The target is a bacterial glutaredoxin: MKIQIYTTQICPFCTAAKQLLSSKALPFDEIKVDNNPNLRAEMERLSGQYTVPQIWVSGSHVGGYTDLVECDRSGRLDAMLDD

The starting binder is a nanobody, numbered sequentially along its chain: QVQLVESGGGLVQAGGSLRLSCAASGRTSGIYLMGWFRQAPGKEREIVGAIRWRSGITYYADSVRGRVTISRDYAQNTVYLQMNSLKPEDTAVYYCAAMAVKRRPGTDTRTDEVYWGQGTQVTVSS

A model of the two together, with the target as the first chain:
């Protein structure tokens, strides 16, 4: 899928990010990093960030929940998906 | 070890306003994001909005955009939710949440910690 999101189960902003994507009928792959230090380290390496969620759209790193909201509000999310 | 206490809920008529408060206490270092969530009867908990703790930049869900404002008192570790033009569909328990990143002692690893308040009931009558 064009969208990947790294999450933990307890993270409310991960849930909020998934709800935003679902509200736009956008499918995504969820990568749960709960109790998986190697997978968490991979997320940190790929994103340059150590927080969840972390979102990629069409191979480009968008960031976390607040970055996704900005990406959507600016029209950039739709633009990234049209390519 | 962060404690969040919401206040300000109550009964209000449609078209009215309420201001909710969320006071954070304890070991608040590492908090980077705070937000308001709500859960109406029979529905999933949903985000209302968020504030980046250091910058003060705010973000709102589409369902409430234009009707709510999140602000903070940085010195008092308090986040506010001002709700205006309230509708019966805004009836819910409102929760404050905080995200913090903490370094595990003796390692380079970091963990996310999530803190929730107990919630405050908002009821909007028609």
């Amino acid at each position: 899928m064009k969208i990947q999101i790294y999450t933990t189960q307890i993270c409310p902003f991960c849930t909020a990010a998934k709800q935003l994507l679902s509200s736009k009928a956008l499918p995504f792959d969820e990568i749960k990093v709960d109790n998986n230090p190697n997978l968490r380290a991979e997320m940190e390496r790929l994103s340059g960030q150590y927080t969840v969620p972390q979102i990629w759209v069409s191979g480009s790193h968008v960031g976390g929940y607040t970055d996704l909201v900005e990406c959507d509000r600016s029209g950039r999310l739709d633009a990234m998906l049209d390519d | 070890q962060v404690q969040l206490v919401e206040s300000g809920g109550g009964l209000v008529q449609a078209g009215g306003s309420l201001r909710l408060s969320c006071a954070a206490s304890g070991r608040t270092s590492g908090i980077y994001l705070m937000g308001w969530f709500r859960q109406a009867p029979g529905k999933e908990r949903e985000i209302v909005g968020a504030i980046r703790w250091r910058s003060g930049i705010t973000y709102y869900a589409d369902s409430v955009r234009g009707r709510v404002t999140i602000s903070r008192d940085y010195a008092q570790n308090t986040v506010y939710l001002q709700m205006n033009s309230l509708k019966p569909e805004d009836t819910a328990v409102y929760y404050c949440a905080a995200m913090a990143v903490k370094r595990r002692p003796g390692t380079d690893t970091r963990t996310d910690e999530v803190y929730w308040g107990q919630g405050t009931q908002v009821t909007v009558s028609s």

All structures and binding outcomes here are computed predictions, not experimental measurements.

For the binder mutations Y32W, A97S and V114I, the predicted verdict is a loss. In CDR3, I114 adds target C11 to valine's contacts with target I10 and P12, while S97 only grazes that proline, as alanine does. In CDR1, W32 still rests on target T51. Binder M99 loses target C11, but the contacts do not clearly explain the decline.

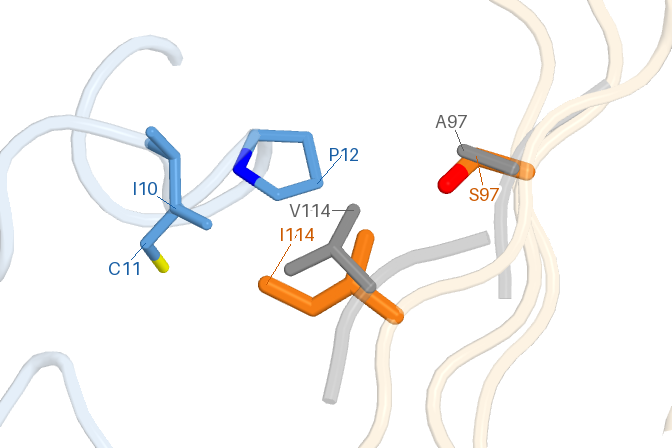
Binder V114I and A97S near target I10, C11 and P12, with old side chains gray, new ones orange and target residues blue. Each close-up shows one of several predicted models, with close polar atoms joined by dashes; the description keeps to bonds found in a majority of the models.

With Y32V, R52Q and V101A, the predicted association deteriorates sharply. No reliable complex emerges. In the starting design, R52 of CDR2 hydrogen-bonds to target T66 and forms a salt bridge with target D67. Neutral glutamine cannot keep that bridge, which may contribute.

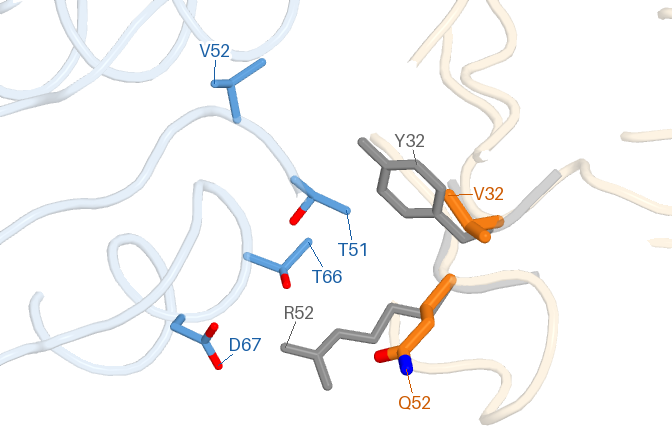
R52Q and Y32V overlaid on the earlier pose, with target T51, V52, T66 and D67.

The R52K, D112A and V114Y variant is predicted to be an improved binder and becomes the running best. Binder Y114 lies against target C11, P12 and V52 and hydrogen-bonds to the V52 backbone, while binder A112 meets target T51. The ring's longer reach may outweigh the lost salt bridges to target D67 and R40, although no mutation is tested alone.

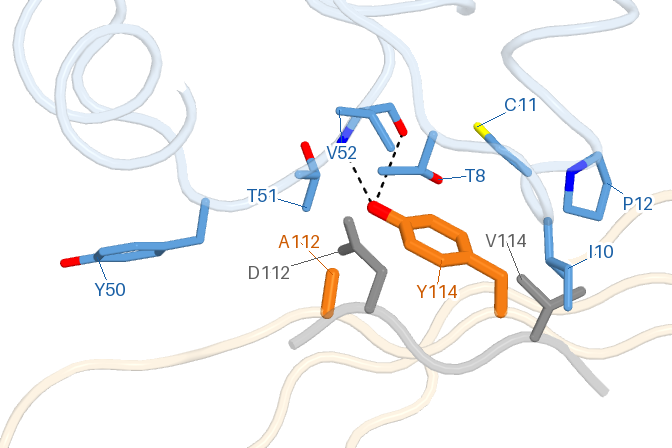
V114Y and D112A beside target I10 to P12 and Y50 to V52.

With Y59R and R110Y in place, predicted binding is weaker than for the running best. In CDR2, R59 keeps tyrosine's contacts with target T66, V69 and E70, trading a hydrogen bond to E70 for a salt bridge. In CDR3, Y110 stays on target Y50. The backbone of binder Y60 loses its hydrogen bond to target R73, a possible cost.

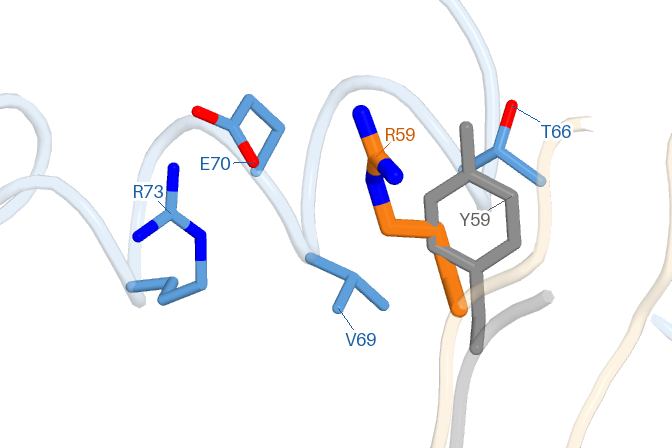
Y59R with target T66, V69, E70 and R73.

After G35R, A50I and Y114F, the binder is expected to bind far more loosely, and its placement is uncertain. Binder G35 in CDR1 and A50 in CDR2 lie at the edge of target F13, so larger side chains may crowd that ring.

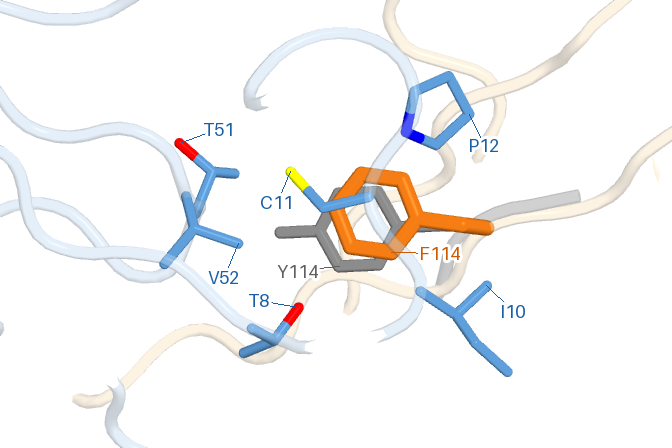
Y114F overlaid on the earlier pose, near target C11, P12 and V52.

For M34I, Y59R and Y114K, the predicted verdict is a large loss. Binder K114 touches target I10 and P12 but gives up the ring's contacts with target C11 and V52, including the hydrogen bond. Binder R59 again coincides with loss of the neighboring backbone bond to target R73. Binder I34, like methionine, only brushes target F13.

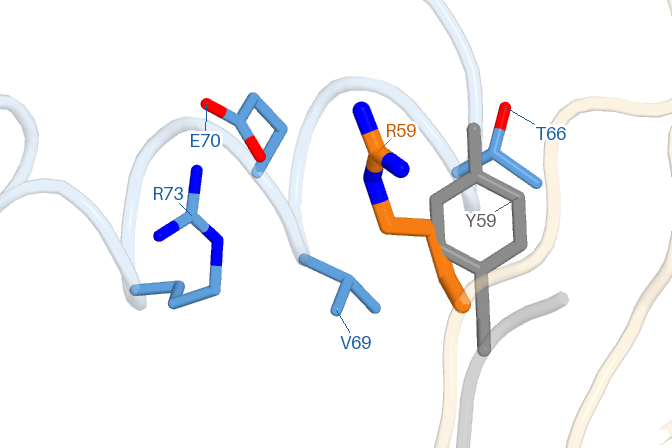
Y59R beside target T66, V69, E70 and R73.

With K52T and R110K, the modelled association deteriorates. Binder K110 preserves the contact with target Y50, whereas binder T52 loses lysine's hold on target T66. Threonine is probably too short to span the gap.

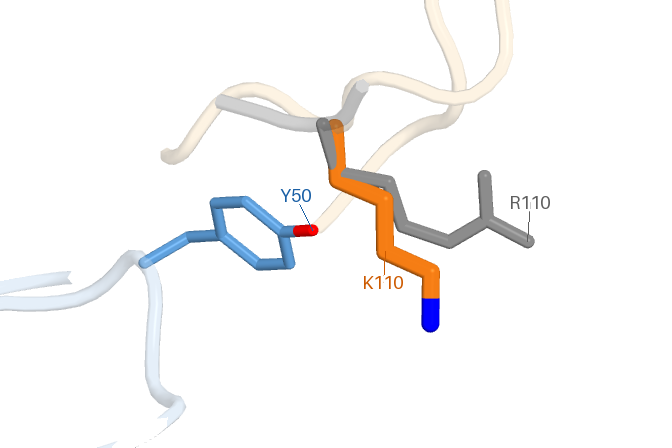
R110K beside target Y50.

The M34E, Y59F and Y114I variant is predicted to be a severely impaired binder. Lacking a hydroxyl, binder F59 keeps its packing but loses the hydrogen bond to target E70, and binder I114 retains only target P12. Binder E34 also introduces a charge where side chains usually face the nanobody core. Any of these could matter.

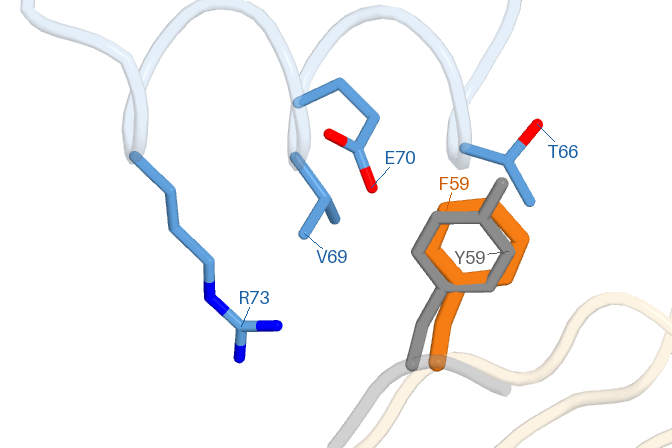
Y59F with target T66, V69, E70 and R73.

With L33N, K52D and Y114F in place, computed binding is much weaker than for the running best. Binder positions 33 and 52 both let go of target T66, and binder F114 cannot hydrogen-bond to target V52. Polar asparagine probably suits target F13 less well than leucine, and the new aspartate may be repelled by target D67.

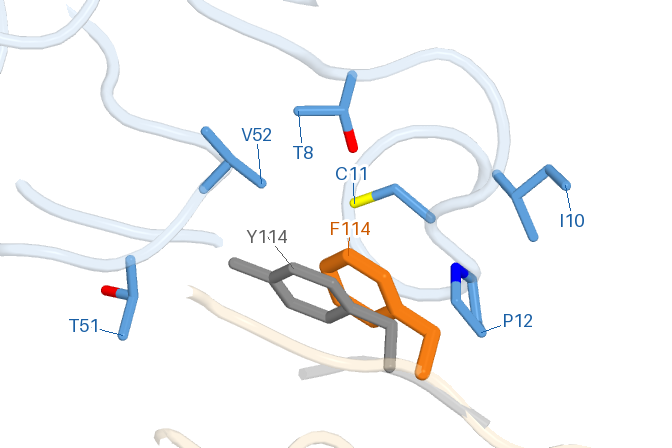
Y114F near target I10, C11, P12 and V52.

After K52R and Y114H, the binder is expected to bind more tightly, and both mutations are carried forward. Binder R52 recovers its hydrogen bond to target T66 and salt bridge with target D67. Binder H114 loses tyrosine's hydrogen bond but covers target I10 as well as C11, P12 and V52. A smaller ring thus seems adequate, at least alongside the restored arginine.

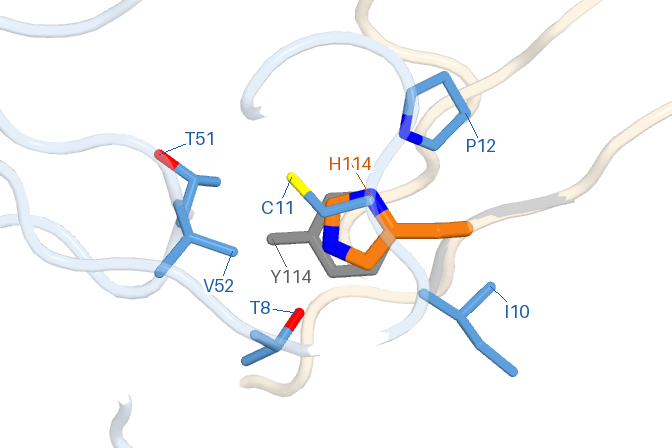
Y114H near target I10, C11, P12 and V52.

For Y59E and R110M, the predicted verdict is a loss. Both new side chains keep their predecessors' packing partners, but binder E59 loses the hydrogen bond to target E70 and sets a like charge beside it, which is probably unfavorable. The backbone bond from binder Y60 to target R73 also disappears.

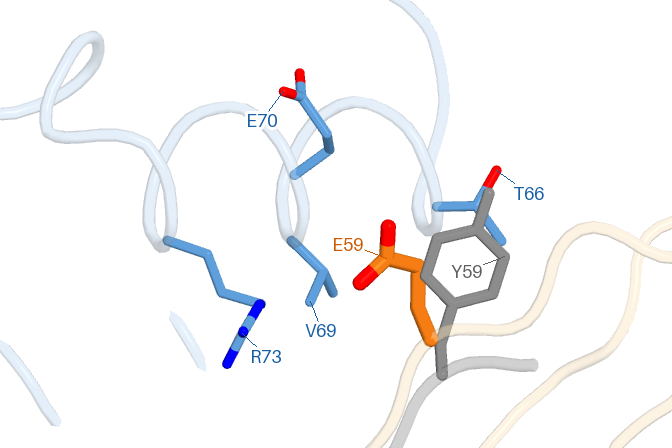
Y59E with target T66, V69, E70 and R73.

With A97F and R110L, the predicted association deteriorates greatly, leaving no dependable pose. Binder A97 already sits against target P12, so a phenyl ring may not fit. The effect of replacing the arginine on target Y50 cannot be separated from this.

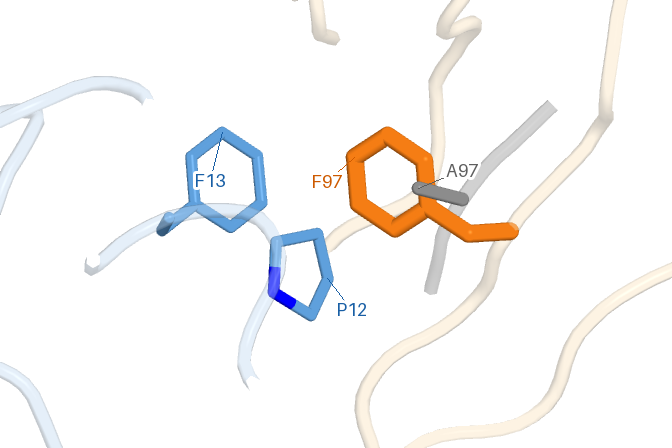
A97F with target P12 and F13.

The L33G, M34F and Y59I variant is modelled as a much poorer binder. Glycine removes leucine's contacts with target F13 and T66, and binder framework residue F37 also loses target F13 and A16. Binder I59 no longer reaches target E70. Uncovering the hydrophobic target ring is a plausible cause.

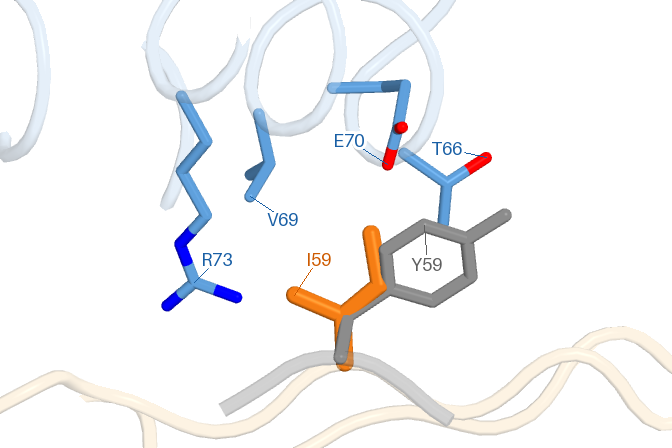
Y59I with target T66, V69, E70 and R73.

With Y59D and A97L in place, predicted binding is far weaker than for the running best. The complex is too uncertain for contacts to be read, but the earlier geometry suggests two liabilities: an acid facing target E70 and extra bulk against target P12.

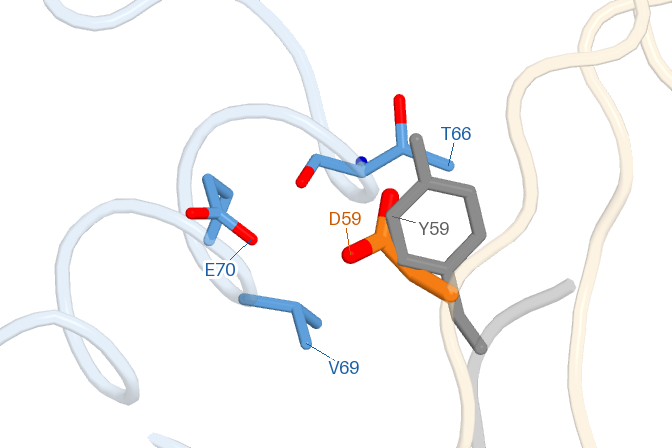
Y59D with target T66, V69 and E70.

After A50L, R110L and H114M, the binder is expected to bind much more loosely and cannot be placed reliably. Binder L50 may crowd target F13 and Y65, while binder M114 substitutes a flexible chain for the ring lying on target P12 and V52.

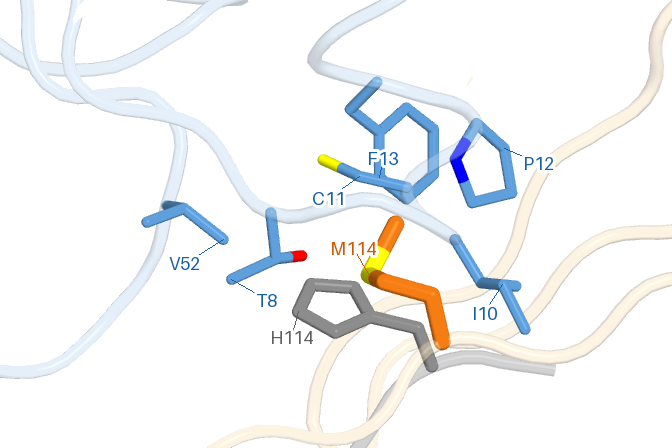
H114M near target I10, C11, P12 and V52.

For A50G and H114F, the predicted verdict is a large loss. Binder G50 gives up alanine's light touch on target F13 and Y65, and binder F114 loses target I10. These modest changes do not explain so large an effect, although glycine may loosen the strand and phenylalanine lacks histidine's polar nitrogens.

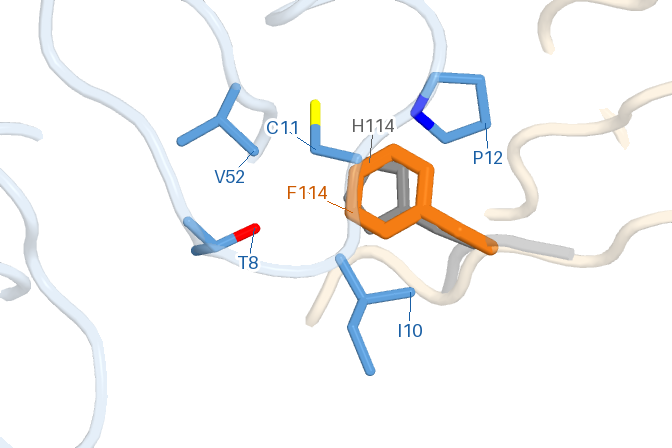
H114F near target I10, C11, P12 and V52.

With L33A, D108P and Y115F, the computed association deteriorates sharply. Binder A33 still meets target F13 but falls short of target T66. In CDR3, position 108 has no stable target contact and position 115 only skims target P12, before and after. Either the trimmed leucine or a proline-constrained loop could be responsible.

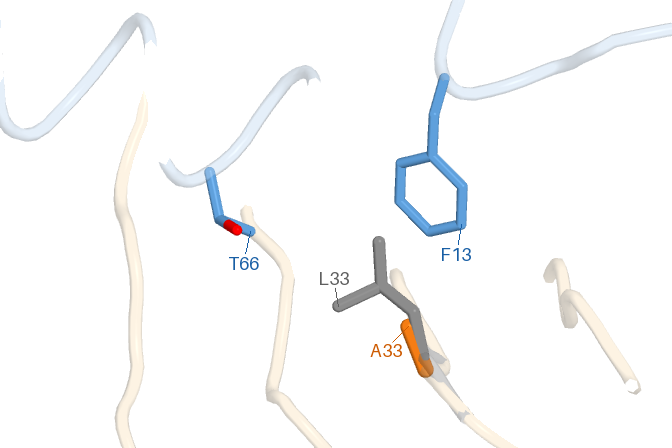
L33A with target F13 and T66.

The G35N, R52N and R110Y variant is predicted to be a greatly impaired binder, with no settled position on the target. Binder N35 adds a side chain close to target F13, and binder N52 lacks the charge to form a salt bridge with target D67. Both may contribute.

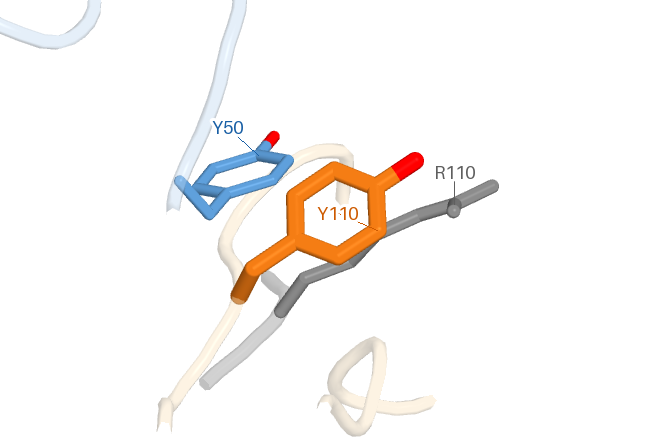
R110Y overlaid on the earlier pose, beside target Y50.

With A98Q, M99V and A112D in place, predicted binding is stronger than for the running best, and all three CDR3 mutations are kept. Binder D112 restores the salt bridge with target R40, stays against target T51 and hydrogen-bonds to the backbone of target V52. Binder V99 keeps target F13 but releases T51, and binder Q98 makes no lasting contact. The aspartate is the likeliest contributor, though it is not isolated.

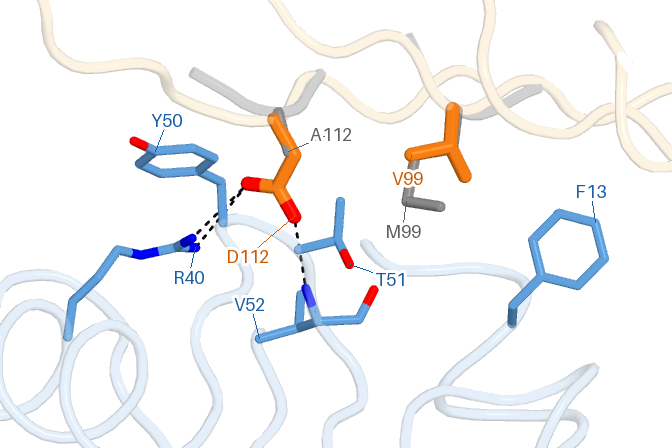
A112D and M99V with target F13, R40, Y50, T51 and V52.

This variant is the overall best. It differs from the start by A98Q, M99V and V114H and is predicted to bind far better: QVQLVESGGGLVQAGGSLRLSCAASGRTSGIYLMGWFRQAPGKEREIVGAIRWRSGITYYADSVRGRVTISRDYAQNTVYLQMNSLKPEDTAVYYCAQVAVKRRPGTDTRTDEHYWGQGTQVTVSS

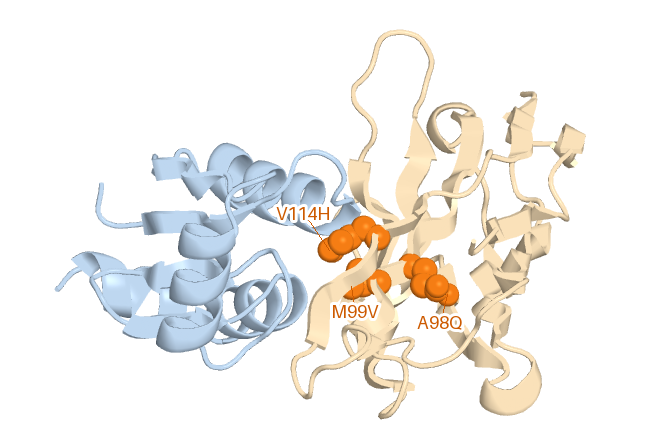
The final complex, with the target pale blue, the binder pale orange and side chains that differ from the start as orange spheres.

The predictions favor a close hydrophobic fit around target P12 and F13, supplied by binder L33, A50, A97 and V99 together with the unvaried framework residues F37, I47 and W116. At binder position 114, they favor a ring with a polar group, histidine or tyrosine, against target C11, P12 and V52. Polar contacts surround this core: binder R52 pairs with target T66 and D67, binder Y59 with target E70, and binder D112 with target R40 and the V52 backbone. Binder R110 is best retained on target Y50, since every variant replacing it fares worse.

The predictions disfavor enlarging binder G35, A50 or A97, trimming L33, putting a short side chain at 52, or replacing Y59, even with an arginine that gains a salt bridge. Because every variant combines mutations, these preferences for single positions remain inferences.